# Tuning a nanobody against 7,8-dihydroneopterin aldolase

The starting design is a 120-residue nanobody that sits against a mostly helical patch of bacterial 7,8-dihydroneopterin aldolase, an enzyme of folate synthesis. All structures and outcomes here are computed predictions, untested by experiment.

Target sequence: MDRIELRGMSFQGRHGARPAEHEHAQEFKVDLDIEADLRPAGESDDLADTVDYTKARAAAREVIEGTSMNLLEGLAAAIAERVLSLPRVEAVSVRVAKRPASMQPIEAAAVRIRRTRA

Starting nanobody: QVQLVESGGGLVQAGGSLRLSCAASGFRFRIFNLGWYRQAPGKQRELVAAISLSGKTDYADFVEGRFTISRGNAKNTVYLQMNSLSVEDTAVYYCATPIFLWSSNDAGYWGQGTQVTVSS

Predicted complex (target, then binder):
Amino acid sequence: MDRIELRGMSFQGRHGARPAEHEHAQEFKVDLDIEADLRPAGESDDLADTVDYTKARAAAREVIEGTSMNLLEGLAAAIAERVLSLPRVEAVSVRVAKRPASMQPIEAAAVRIRRTRA
Amino acid sequence: QVQLVESGGGLVQAGGSLRLSCAASGFRFRIFNLGWYRQAPGKQRELVAAISLSGKTDYADFVEGRFTISRGNAKNTVYLQMNSLSVEDTAVYYCATPIFLWSSNDAGYWGQGTQVTVSS
């Protein structure tokens, strides 16, 4: 399946299993793989025939900035649900990672999921 | 199955009021923006009002303070209170999940619409 890749998006959010994590913003990194048939856009060169990745970025931003979740799994699932609502999206893979403040010696805690249109 | 079902439309005299409701199912309501669009015959569909997942609101300039959008997350319902209606407000009104709060003809999900007719 053809895909659109968004890499290295970074947003501030208040998420985590500990109460303090909901009181202070942390950086969350988001990567998306958006599966869609890209042949029509490749033939027409028309933006109307593809998935607008700026809308996918907005969906990720709004979930990270506008919700309060306990688990990275919850964030990833919400972002996937929002992106799957966009026209032409057949599936999405979402990676959400947070900076390890108290989890040394690891570099990141991350969750990666894939969801398909139902 | 995703559904957005509008209700509360109808015929009303100029200067009157209507309250539109949109019942949502099949998706997690609380993580989406909700909005109302309208389309009069022969015109482009246009945003009327939007409310973000966090409760921020935005209104089209033509609303001029007459309409209020609200959301009830416990009931999975978004509302549009329309006051001081005029003939220019006659249109089909659609519930939707807009991507951007301020302006977009693109939304993720769309309802089927409810007719609002304002008579002079």

Residues are numbered sequentially along each chain, without an antibody numbering scheme.

All three binding loops reach the target. In CDR1, Arg28 makes a salt bridge and a backbone hydrogen bond to target Glu81. Ile31 and Phe32 lie along the target helix carrying Ala78, Glu81, Arg82 and Ser85, and Asn33 hydrogen-bonds to target Glu62. In CDR2, Leu53 rests on target Glu62 and Gly66.

In CDR3, Ile99 spans target Lys55 and Leu86, while Phe100 covers target Lys55 and Ala58. Asp106 forms a salt bridge with the same lysine, and Tyr109 leans on target Ser85.

Each variant is built from, and compared with, the best design so far, called the template. Mutations are always in the nanobody.

## Tyr109 to Leu

As a result of Tyr109 to Leu, predicted affinity for the target drops. The tyrosine rests against target Ser85, whereas leucine finds no lasting contact. A long, flat ring probably reaches this surface more easily than a short, branched side chain.

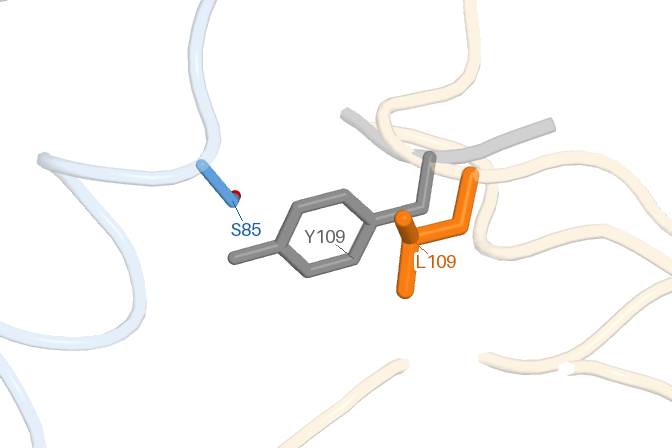
Tyr109 to Leu beside target Ser85, with the old side chain in gray, the new one in orange and the target in blue. In every panel, a dashed line is a polar contact in that particular model; a bond that most other predictions lack is treated as absent in the text.

## Asn33 to His

The predicted outcome of Asn33 to His is a loss of binding. Histidine keeps the hydrogen bond to target Glu62 and adds packing against it, so the contacts alone do not explain the result. The ring may fit less comfortably than the small amide.

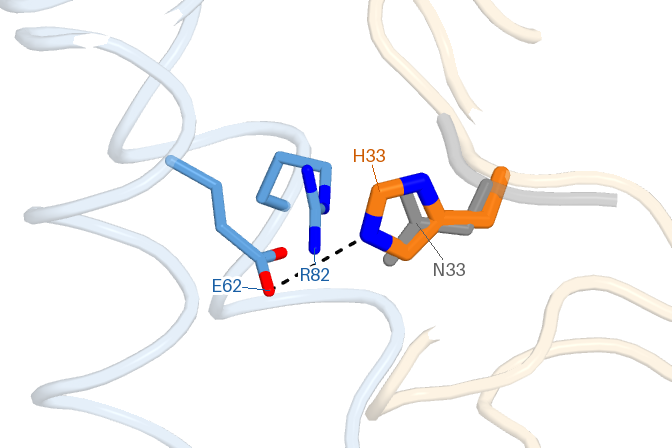
Asn33 to His, with target Glu62 and Arg82.

## Gly108 to Leu and Tyr109 to Asp

The computed effect of Gly108 to Leu with Tyr109 to Asp is a reduction in binding. Glycine only grazes target Ser85, while leucine settles against both Ser85 and Leu86, and nanobody Ser54 now meets target Gly66. Asp109, however, gives up the tyrosine's contact with Ser85. That loss may outweigh the new packing, though either mutation could be responsible.

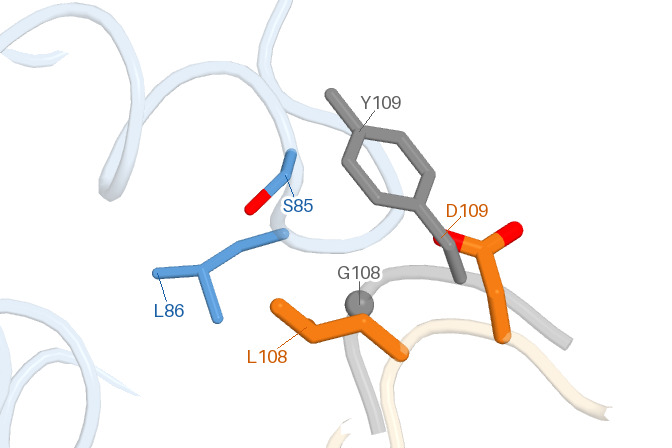
Gly108 to Leu and Tyr109 to Asp, with target Ser85 and Leu86.

## Arg28 to Thr and Leu53 to Lys

Between the template and the variant carrying Arg28 to Thr and Leu53 to Lys, the template is by far the better predicted binder. The variant cannot be placed reliably on the target, so its contacts are unknown. The pair removes the arginine that bridges to target Glu81 and puts a charge where leucine lay against target Glu62 and Gly66. This variant cannot separate the two effects.

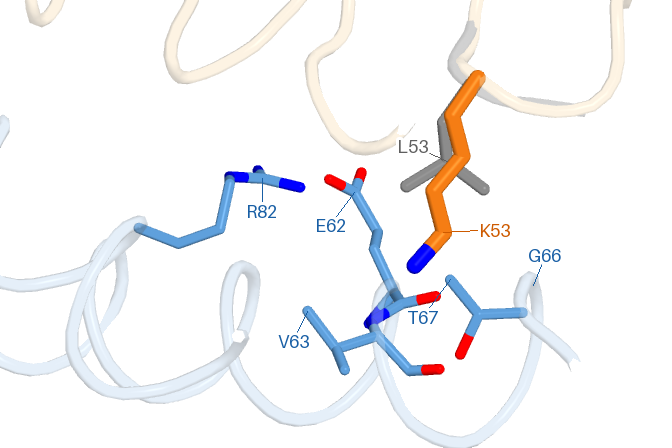
Leu53 to Lys, overlaid on the template's pose near target Glu62, Gly66 and Arg82.

## Ile99 to Glu

With Ile99 to Glu, modelled affinity falls. Glutamate still touches target Lys55 and Leu86 and gains a salt bridge to target Arg82, but it also lies close to the negative charge of target Glu62. Repulsion, along with the cost of partly burying a carboxylate, plausibly outweighs the new bridge.

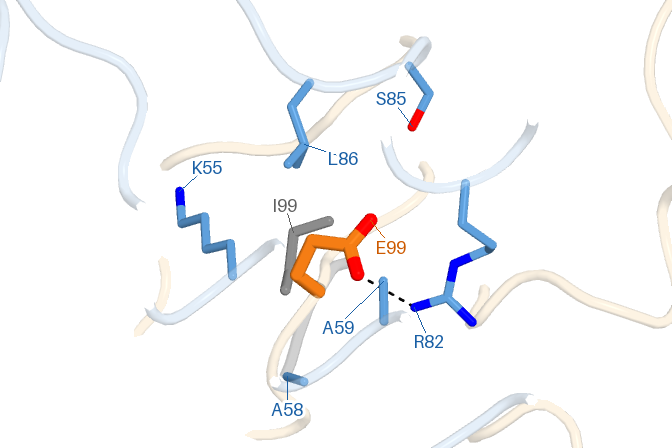
Ile99 to Glu, with target Lys55, Arg82 and Leu86.

## Asn33 to Phe and Ala107 to Met

The outcome of Asn33 to Phe with Ala107 to Met is a large loss of predicted binding. No dependable binding pose emerges. Phenylalanine cannot replace the asparagine's hydrogen bond to target Glu62, and methionine adds bulk where alanine just brushes target Pro87. Either could unsettle the interface.

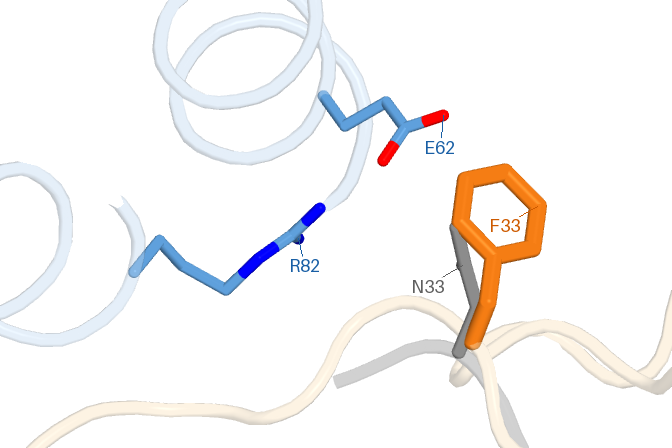
Asn33 to Phe, overlaid on the template's pose near target Glu62 and Arg82.

## Phe100 to Asp

Judged against the template, the predicted effect of Phe100 to Asp on binding is about neutral. Aspartate loses the ring's contact with target Ala58 but stays against target Lys55 and forms a salt bridge with it. Meanwhile, nanobody Asp106 lets go of that lysine. One acidic partner seems to replace another, and the starting design remains the template.

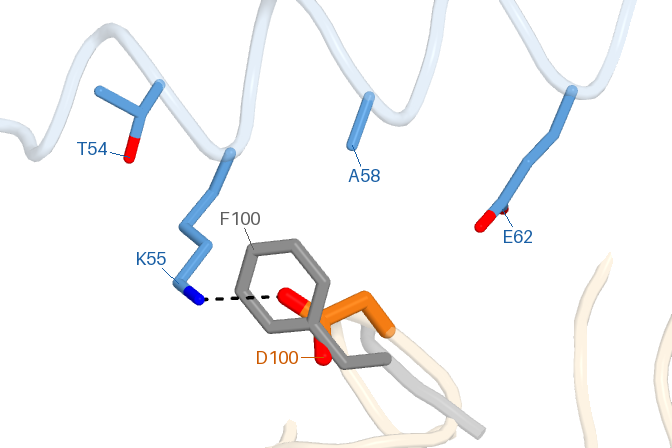
Phe100 to Asp, with target Thr54, Lys55, Ala58 and Glu62.

## Ile99 to Leu and Phe100 to Asp

Of the template and the variant pairing Ile99 to Leu with Phe100 to Asp, the better predicted binder is the variant. Asp100 again takes over target Lys55 from Asp106. Leu99 keeps the contacts with target Lys55 and Leu86 and also reaches Pro87.

Since the aspartate alone is about neutral, the gain points to leucine, perhaps in cooperation with it. Branching one carbon farther from the backbone may suit this nonpolar patch. Both mutations enter the template.

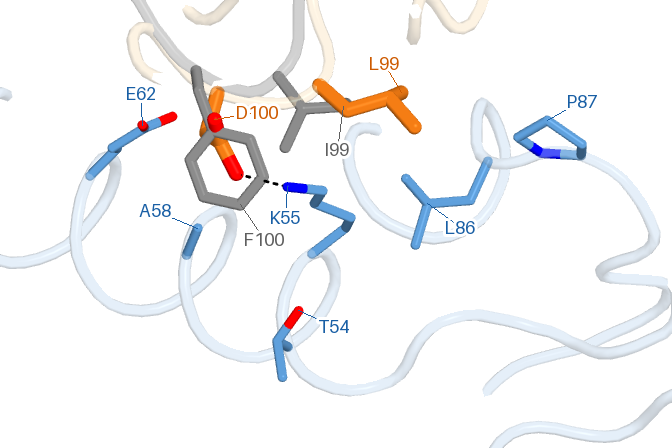
Ile99 to Leu and Phe100 to Asp, with target Lys55, Leu86 and Pro87.

## Phe27 to Met and Tyr109 to Leu

As a result of Phe27 to Met and Tyr109 to Leu, computed affinity falls sharply. The contacts offer little explanation: position 27 still skims target Glu81, and this time Leu109 holds on to target Ser85. The two aromatic rings may help shape the nanobody's own loops.

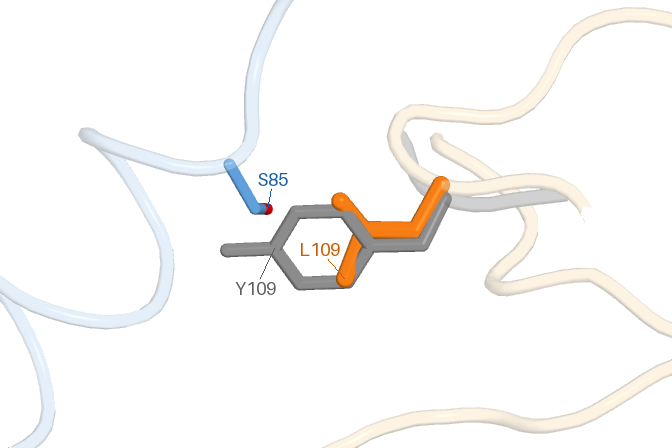
Tyr109 to Leu, with target Ser85.

## Leu99 to Ile and Asp100 to Asn

The expected outcome of Leu99 to Ile with Asp100 to Asn is weaker binding. Returning to isoleucine loses target Pro87. The neutral asparagine leaves target Lys55 and only grazes target Glu62, while nanobody Asp106 recovers its salt bridge to the lysine. That recovery apparently cannot make up for the losses.

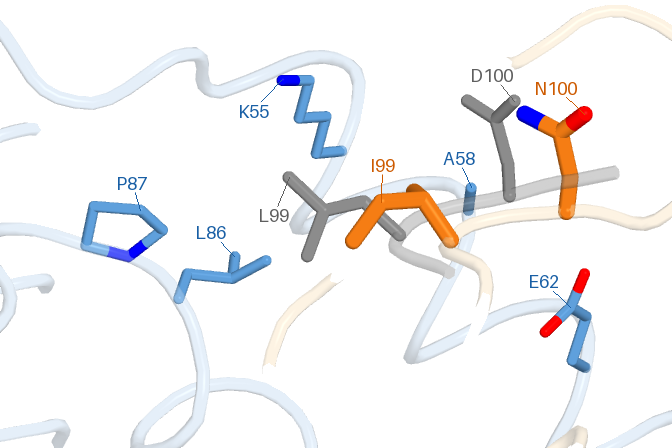
Leu99 to Ile and Asp100 to Asn, with target Lys55, Glu62, Leu86 and Pro87.

## Asp100 to Asn

The effect of Asp100 to Asn alone is a reduction in predicted binding. Asparagine has nearly the same shape and still lies against target Lys55, but it cannot form the salt bridge. Nanobody Leu99 also slips off target Pro87, which suggests that the charge pair helps hold the neighbouring leucine in place.

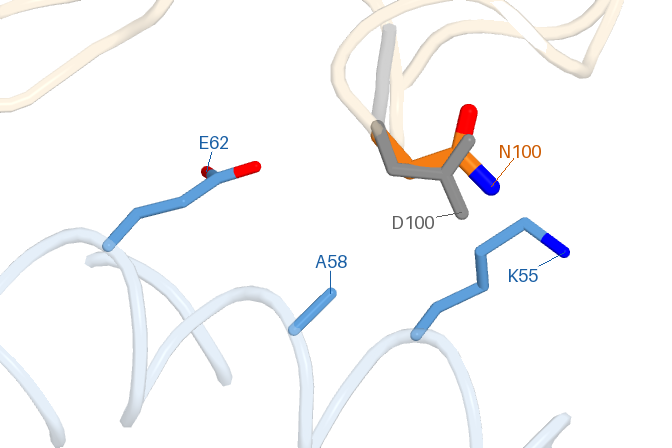
Asp100 to Asn, with target Lys55, Ala58 and Glu62.

## Asn33 to Tyr

Of the template and the Asn33 to Tyr variant, the template is predicted to bind far better. Tyrosine hydrogen-bonds to target Glu62 and presses against it, but nanobody Leu53 loses target Gly66. As with histidine, keeping the hydrogen bond is not enough. Every ring tried at position 33 belongs to a poorer variant, so space there is probably tight.

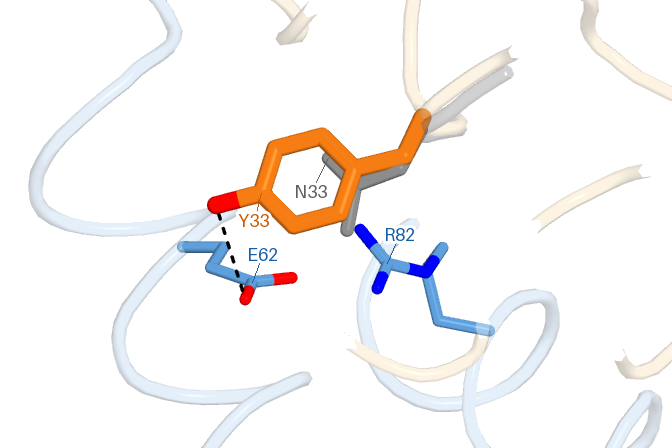
Asn33 to Tyr, with target Glu62 and Arg82.

## Leu53 to Trp

With Leu53 to Trp, predicted affinity drops steeply. The indole lies on target Gly66 and Thr67 and abandons Glu62. Farther away, Arg28 packs against target Glu81 but loses its backbone hydrogen bond there, and Asp100 no longer fits closely against target Lys55. The large ring seems to shift the way the whole nanobody sits.

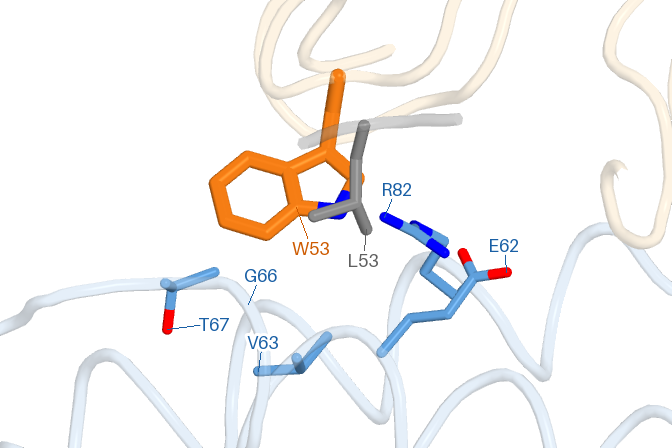
Leu53 to Trp, with target Glu62, Gly66 and Thr67.

## Arg28 to Trp

The modelled outcome of Arg28 to Trp is a large loss of binding. Tryptophan leans on target Glu81 without the salt bridge or the backbone hydrogen bond. Phe27 picks up target Ala77, but Ile31 loses its packing against target Arg82, as does Asp100 against target Lys55. Bulk appears to be a poor substitute for polar bonds at this glutamate.

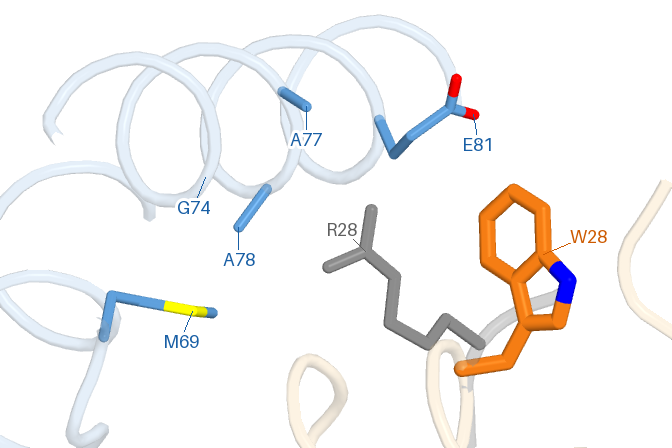
Arg28 to Trp, with target Met69, Ala77, Ala78 and Glu81.

## Arg28 to Thr

Judged against the template, the effect of Arg28 to Thr is an improvement in predicted binding. Threonine keeps the backbone hydrogen bond to target Glu81 and replaces the salt bridge with another hydrogen bond. A short side chain has less freedom to lose on binding, which may explain its advantage. Thr28 joins the template.

This result also casts suspicion on Lys53 in the earlier pairing with Thr28, although that variant had a different template.

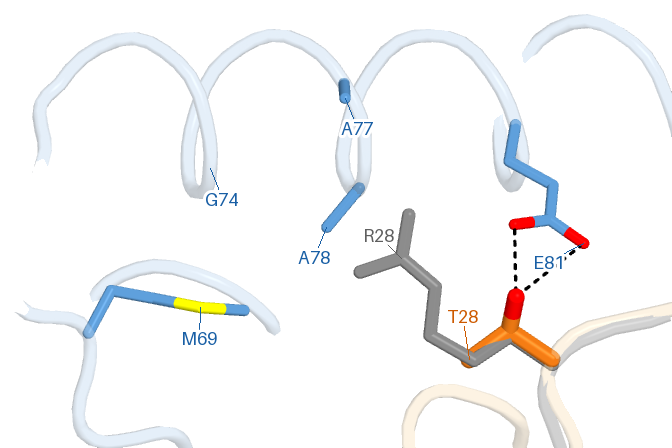
Arg28 to Thr, with target Met69, Ala77, Ala78 and Glu81.

## Leu53 to Val

Between the template and the Leu53 to Val variant, the better computed binder is the template. Valine keeps target Gly66 but falls short of Glu62, and a new contact between nanobody Arg30 and target Met69 does not compensate. Both valine and tryptophan lose Glu62, so leucine's size and shape seem well matched to that spot.

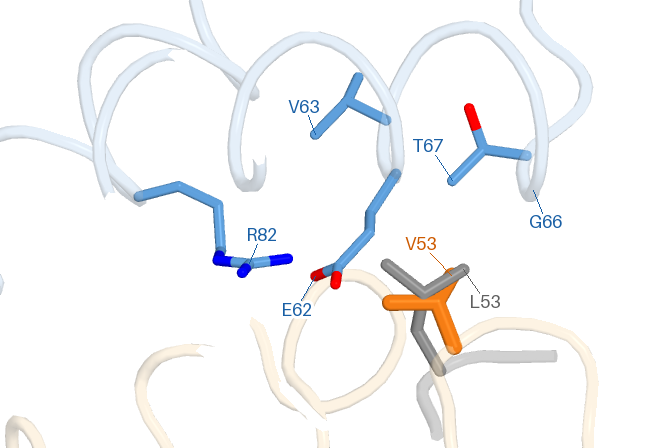
Leu53 to Val, with target Glu62, Val63 and Gly66.

## Leu101 to Phe

As a result of Leu101 to Phe, predicted affinity rises. Leucine has no stable contact with the target, and phenylalanine only brushes target Glu62, which hardly explains the gain. The ring might steady CDR3 next to Leu99 and Asp100. Phe101 is carried into the template.

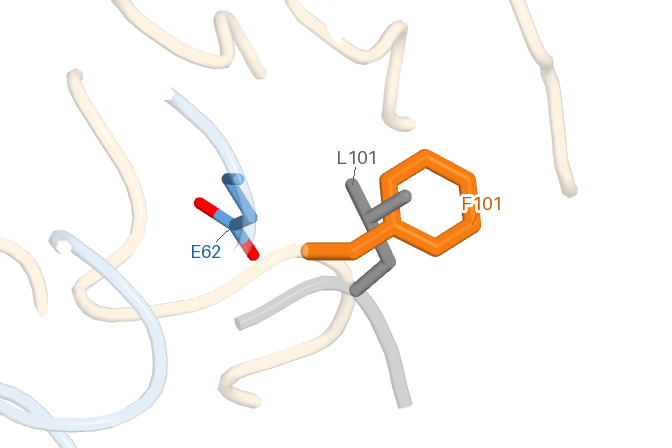
Leu101 to Phe, with target Glu62.

## Leu99 to Trp

The predicted outcome of Leu99 to Trp is a loss of binding. Tryptophan keeps target Lys55 and Leu86 but trades Pro87 for Ser85. Asp100 loses both its packing and its salt bridge with target Lys55, which pairs with Asp106 instead, while Leu53 gains contact with target Gly66. The larger ring probably disrupts the arrangement that Leu99 and Asp100 share.

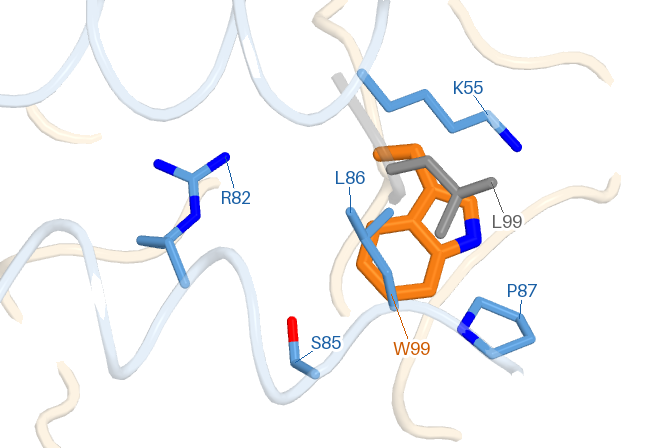
Leu99 to Trp, with target Lys55, Ser85, Leu86 and Pro87.

## Gly108 to Asp

The computed effect of Gly108 to Asp is a large reduction in binding. Aspartate turns a glancing contact with target Ser85 into packing and a hydrogen bond, and Leu53 gains target Gly66, but Leu99 loses target Pro87. These changes do not fully account for so large a drop. CDR3 may need glycine's small size or flexibility here, which would also fit the earlier Leu108 variant.

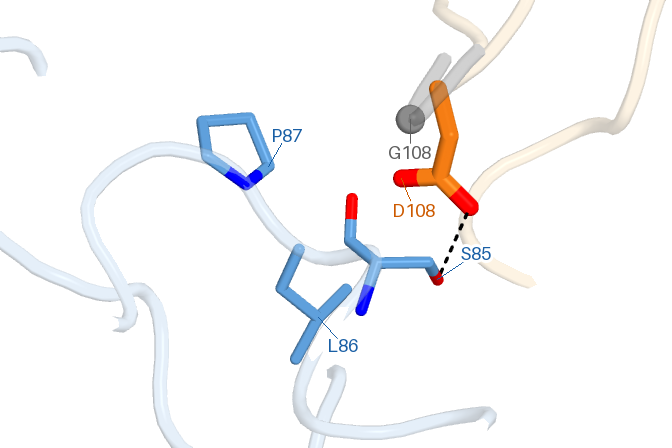
Gly108 to Asp, with target Ser85, Leu86 and Pro87.

## The resulting design

The best design combines Arg28 to Thr, Ile99 to Leu, Phe100 to Asp and Leu101 to Phe. It is predicted to bind far better than the starting nanobody, and its interface is modelled with confidence.

Final sequence: QVQLVESGGGLVQAGGSLRLSCAASGFTFRIFNLGWYRQAPGKQRELVAAISLSGKTDYADFVEGRFTISRGNAKNTVYLQMNSLSVEDTAVYYCATPLDFWSSNDAGYWGQGTQVTVSS

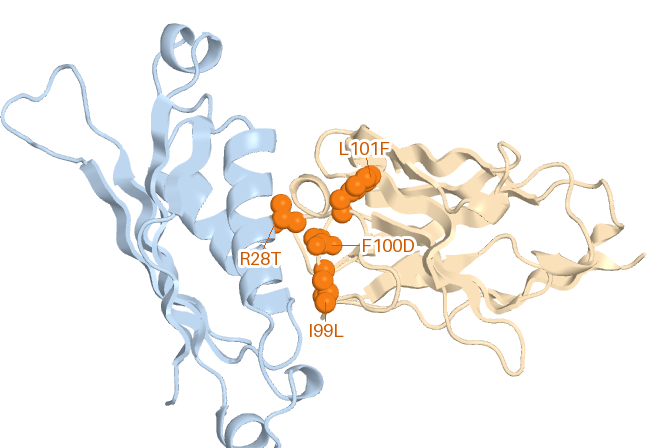
The final complex, with the target in pale blue, the nanobody in pale orange and the side chains that differ from the start as orange spheres.

## What this target wants from a binder

In CDR1, the predictions favor compact polar partners for the target's glutamates: Thr28 for Glu81 and Asn33 for Glu62. Between them, Ile31 and Phe32 cover the target helix from Ala78 to Ser85, with a backbone hydrogen bond from Ile31 to target Arg82. Neither is varied here, so alternatives remain untested. In CDR2, a medium-sized leucine at position 53 is preferred against target Glu62.

In CDR3, the favored arrangement places Leu99 against target Lys55, Leu86 and Pro87, with a negatively charged Asp100 beside it to pair with the lysine. The predictions also prefer phenylalanine to leucine at 101, and favor keeping Gly108 and the aromatic Tyr109 near target Ser85.

They argue against rings at position 33, tryptophan at 28, 53 or 99, a shorter side chain at 53, and acids at 99 or 108. Several poorer variants gain a contact while losing an established one elsewhere, so a new hydrogen bond or patch of packing is best judged by what happens across the whole predicted interface.